User: My target is an acyl-CoA thioesterase, or possibly one domain of it: MNLEEKIQNSETHVFKVVFPKITNHHNTMFGGTVMEMMDEVAFMTATRFSRKRIVTVSSDKIDFKKPIPSGTLVELIGSIKHVGNTSVKVHVDIFTEKMYQEGRDLAVSGEFTLVSVDENGKPVSIK

My starting binder is this nanobody: QVQLQESGGGLVQPGGSLRLSCAASGFTFNAAMMSWVRQAPGEGREWVSSIVARNGRSYYADSVKGRFTIARDNVKNTLYLLMDSLKSDDTAVYYCARVNPDGDDVYSSWGQGTQVTVSS

Where does it sit?

Expert: The site spans target strands carrying V55, V57, S87, T113 and V115, and loops carrying N85, T86 and N120 to P123. Numbering runs sequentially along each chain, without an antibody scheme. All structures and binding outcomes here are computed rather than measured.

User: Say we put Y59→L into the binder. Gain, loss, or no real change?

Expert: A large predicted loss. In CDR2, Y59 rests against target N120 and G121, whereas leucine yields no reliable pose. A branched, purely nonpolar side chain may suit this polar turn poorly.

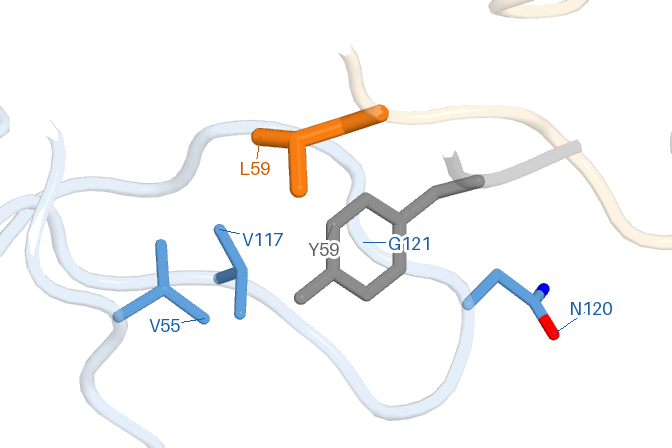
Y59→L, with the old side chain gray, the new one orange, and target V55, V117, N120 and G121 blue. Throughout, dashed lines are the polar contacts of just the one model drawn; the text goes by what most predictions agree on, which may be fewer bonds.

User: With V52→L, is binding tightened or loosened?

Expert: Loosened, by the prediction. V52 in CDR2 only grazes target V55 and T56. Leucine presses against V55, but binder A31 loses its backbone hydrogen bond to target S58, so the extra bulk may shift the neighbouring loop.

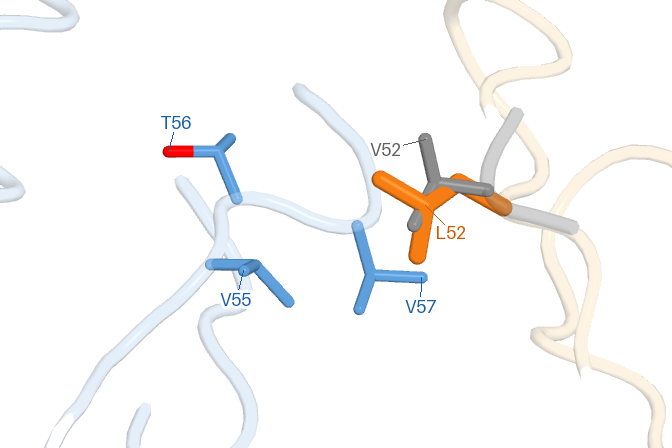
V52→L beside target V55, T56 and V57.

User: Does V106→L leave binding intact?

Expert: No, it is predicted to impair binding. V106 in CDR3 lies against target T86 and P123, and the leucine design cannot be placed with confidence. The longer side chain may not fit there.

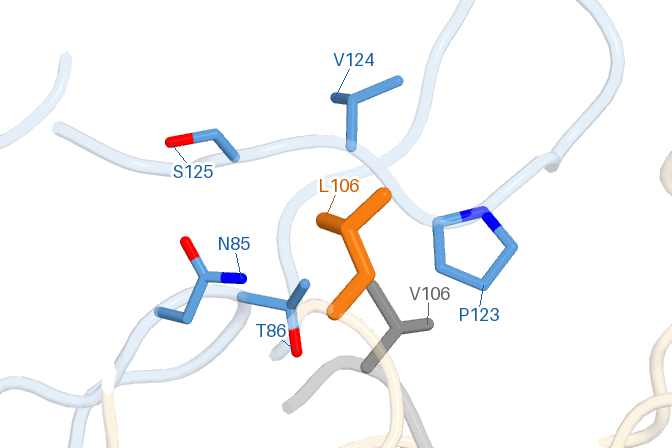
V106→L with target N85, T86 and P123 to S125.

User: What does D104→Y do to affinity?

Expert: It leaves predicted affinity about the same. This CDR3 position hydrogen-bonds to target N85 through its backbone with either residue, which probably explains the tolerance. The substitution is not kept.

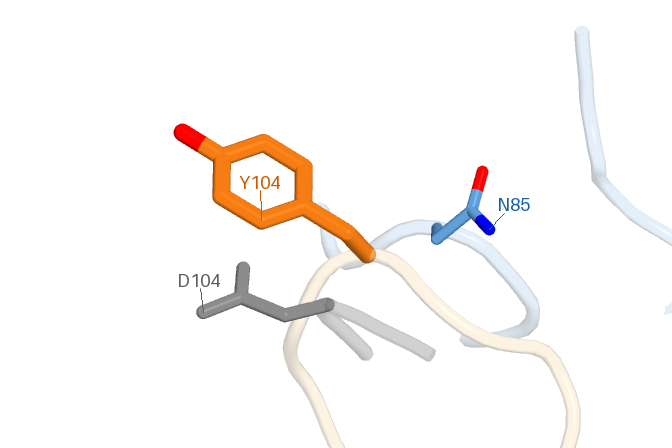
D104→Y beside target N85.

User: Suppose someone swaps in S50→Y. Is that an upgrade?

Expert: No, a steep downgrade in modelled binding. S50 in CDR2 just brushes target P123, and tyrosine leaves no dependable pose. There is probably too little room for a ring.

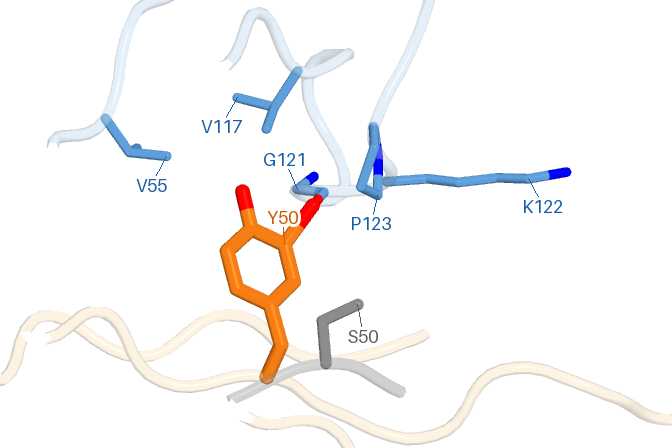
S50→Y with target V55, V117 and G121 to P123.

User: Summarise the binding consequence of Y107→V.

Expert: Greatly reduced predicted binding. Y107 in CDR3 hardly reaches target P123, yet the valine design has no convincing placement. That slim contact doesn't explain the drop; the ring may support the loop's shape.

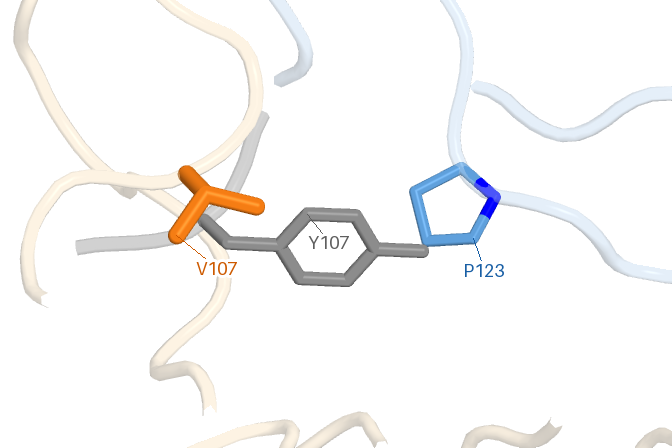
Y107→V near target P123.

User: Say we make Y107→F instead. Gain, loss, or no real change?

Expert: A predicted loss, though milder than with valine. Phenylalanine skims target P123 as tyrosine does. Together, the two designs suggest that both ring and hydroxyl matter, perhaps within the nanobody itself.

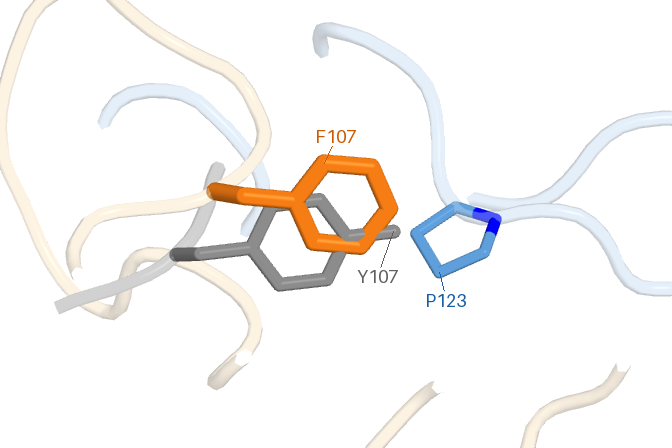
Y107→F near target P123.

User: Does Y59→S tighten or loosen binding?

Expert: It tightens predicted binding greatly, and this design replaces the start as the running best. Serine gives up tyrosine's packing against target N120, but stays against G121 and hydrogen-bonds to its backbone. Binder R57 now leans on target V55. Meanwhile, binder A31 loses its bond to target S58, and binder R54 loses its packing and salt bridge with target D39. A short hydroxyl side chain may let the nanobody resettle around a bond that leucine's side chain cannot make.

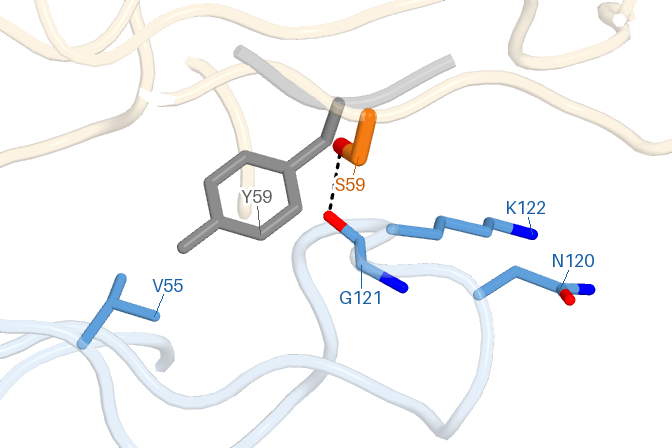
Y59→S with target V55, N120, G121 and K122.

User: Does adding P101→L leave binding intact?

Expert: Yes, and it improves predicted binding, so it joins S59 in the running best. This CDR3 position keeps its backbone hydrogen bond to target S87, and leucine adds packing against target V57 and T113. Covering that strand surface apparently outweighs the lost packing of binder D102 against target H82.

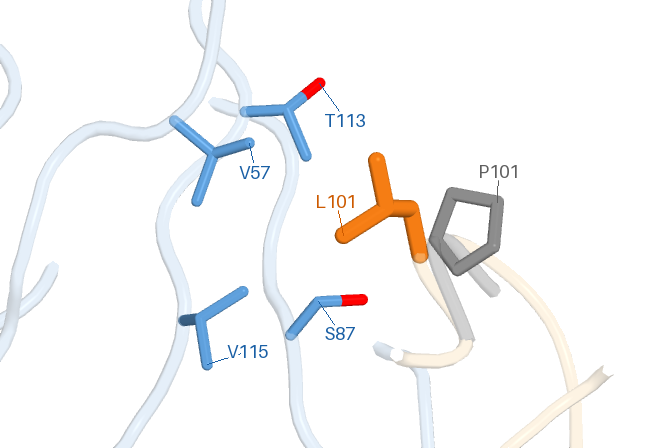
P101→L with target V57, S87, T113 and V115.

User: What does A32→L do to affinity?

Expert: It sharply reduces computed affinity. Either residue at this CDR1 position only grazes target V57. With leucine, however, binder M33 loses its packing against target V55, and binder G103 its backbone bond to target N85. The added bulk may displace neighbouring residues.

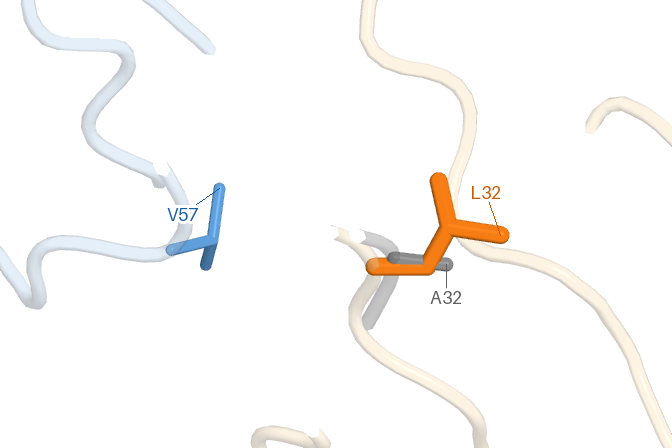
A32→L beside target V57.

User: Would swapping in M33→G be an upgrade?

Expert: No, a major predicted downgrade. M33 in CDR1 stretches across target V55, V57, V115 and P123, while glycine gives no trustworthy pose. Flexible, nonpolar methionine seems to fill this hydrophobic patch, and glycine has no side chain to offer it.

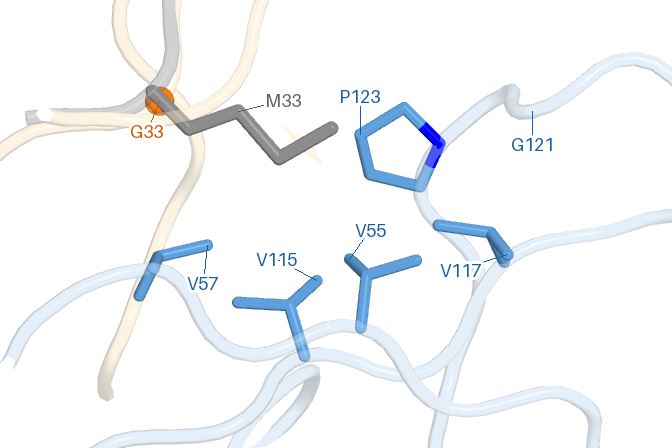
M33→G with target V55, V57, V115, V117, G121 and P123.

User: Sum up what N100→D means for binding.

Expert: Enhanced predicted binding, so D100 joins S59 and L101 in the running best. This CDR3 residue makes only glancing contact with target T86 and S87, before and after. Nearby, binder D105 gains backbone hydrogen bonds to target N85 and T86, while binder D104 loses its own to N85. The benefit looks indirect, perhaps because the new charge adjusts the loop's shape.

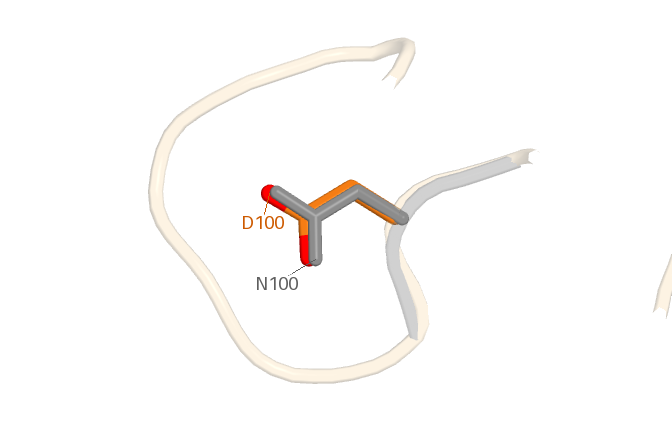
N100→D, with no target residue near enough to be drawn.

User: Say we introduce L101→A. Gain, loss, or no real change?

Expert: A loss in modelled binding. Alanine keeps the backbone bond to target S87 but gives up the packing against V57 and T113, and binder D105 loses its bond to target N85. Since proline also lacks that packing, leucine's advantage probably lies in its reach.

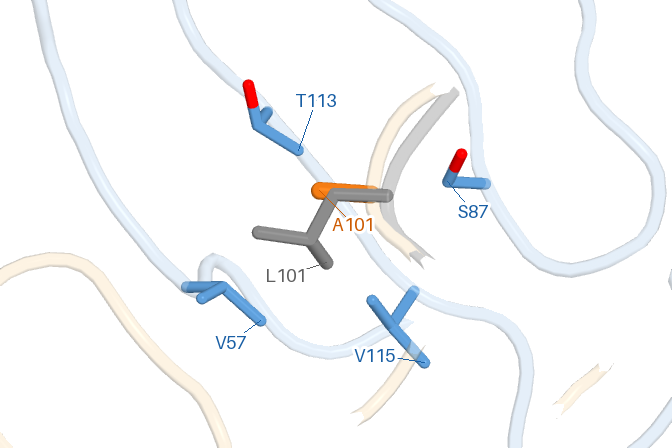
L101→A with target V57, S87, T113 and V115.

User: With D105→E, is binding tighter or looser?

Expert: Seemingly neither, in the prediction, so the running best keeps D105. Both acidic residues at this CDR3 position bond to target N85 and T86 through the backbone, so the extra length appears to matter little.

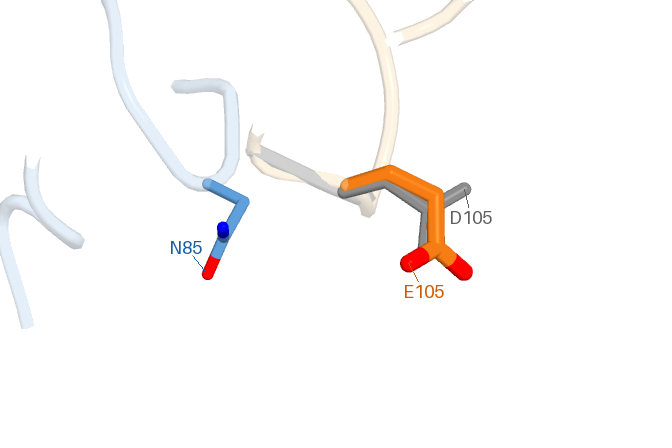
D105→E beside target N85.

User: Does V99→Y leave binding intact?

Expert: No, it is expected to impair binding severely. V99 in CDR3 nestles against target V115 and P123. Tyrosine keeps P123 but trades V115 for a hydrogen bond to target T86. Elsewhere, binder K65 gains a hydrogen bond to target N120, binder L101 reaches target V115, and binder D102 forms a salt bridge with target K89. Yet binder M33 comes off target V55 and V115, and framework W47 off target P123. The ring probably wedges the hydrophobic centre apart, at a cost the new contacts cannot repay.

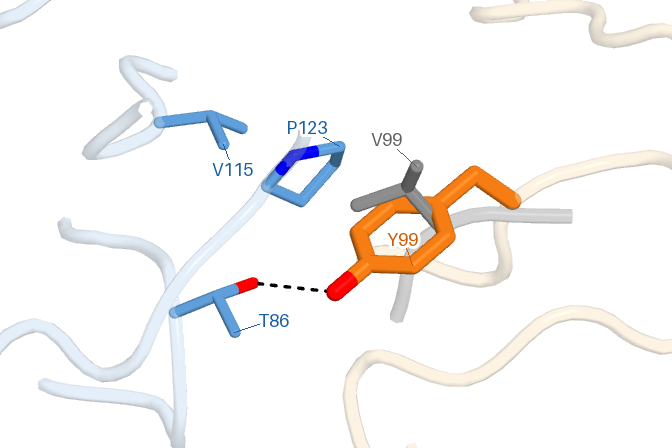
V99→Y with target T86, V115 and P123.

User: Which design is best overall?

Expert: The one carrying Y59→S, N100→D and P101→L. It has a confidently modelled interface and is predicted to bind far better than the start: QVQLQESGGGLVQPGGSLRLSCAASGFTFNAAMMSWVRQAPGEGREWVSSIVARNGRSSYADSVKGRFTIARDNVKNTLYLLMDSLKSDDTAVYYCARVDLDGDDVYSSWGQGTQVTVSS

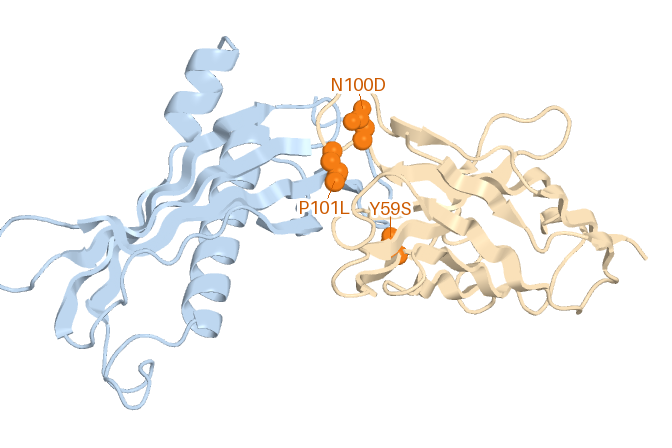
The final complex, with the target pale blue, the binder pale orange, and side chains that differ from the start as orange spheres.

User: What does this target want from a binder?

Expert: The predictions favor snug nonpolar cover over target V55, V57, T113, V115 and P123. The binder supplies it with methionine at 33, leucine at 101 and compact valines at 52, 99 and 106, alongside W47 and R57. At the edges, they favor serine at binder 59, bonding to target G121, and a CDR3 backbone that bonds to target H82, N85, T86 and S87. Binder D100 and Y107 are preferred despite scant contact, while 104 and 105 tolerate the substitutions tried.

The predictions argue against extra bulk at binder 32, 50, 52, 99 and 106, against leucine at 59, and against trimming M33, L101 or Y107. They favor keeping the hydrophobic centre seated over adding polar contacts at its expense.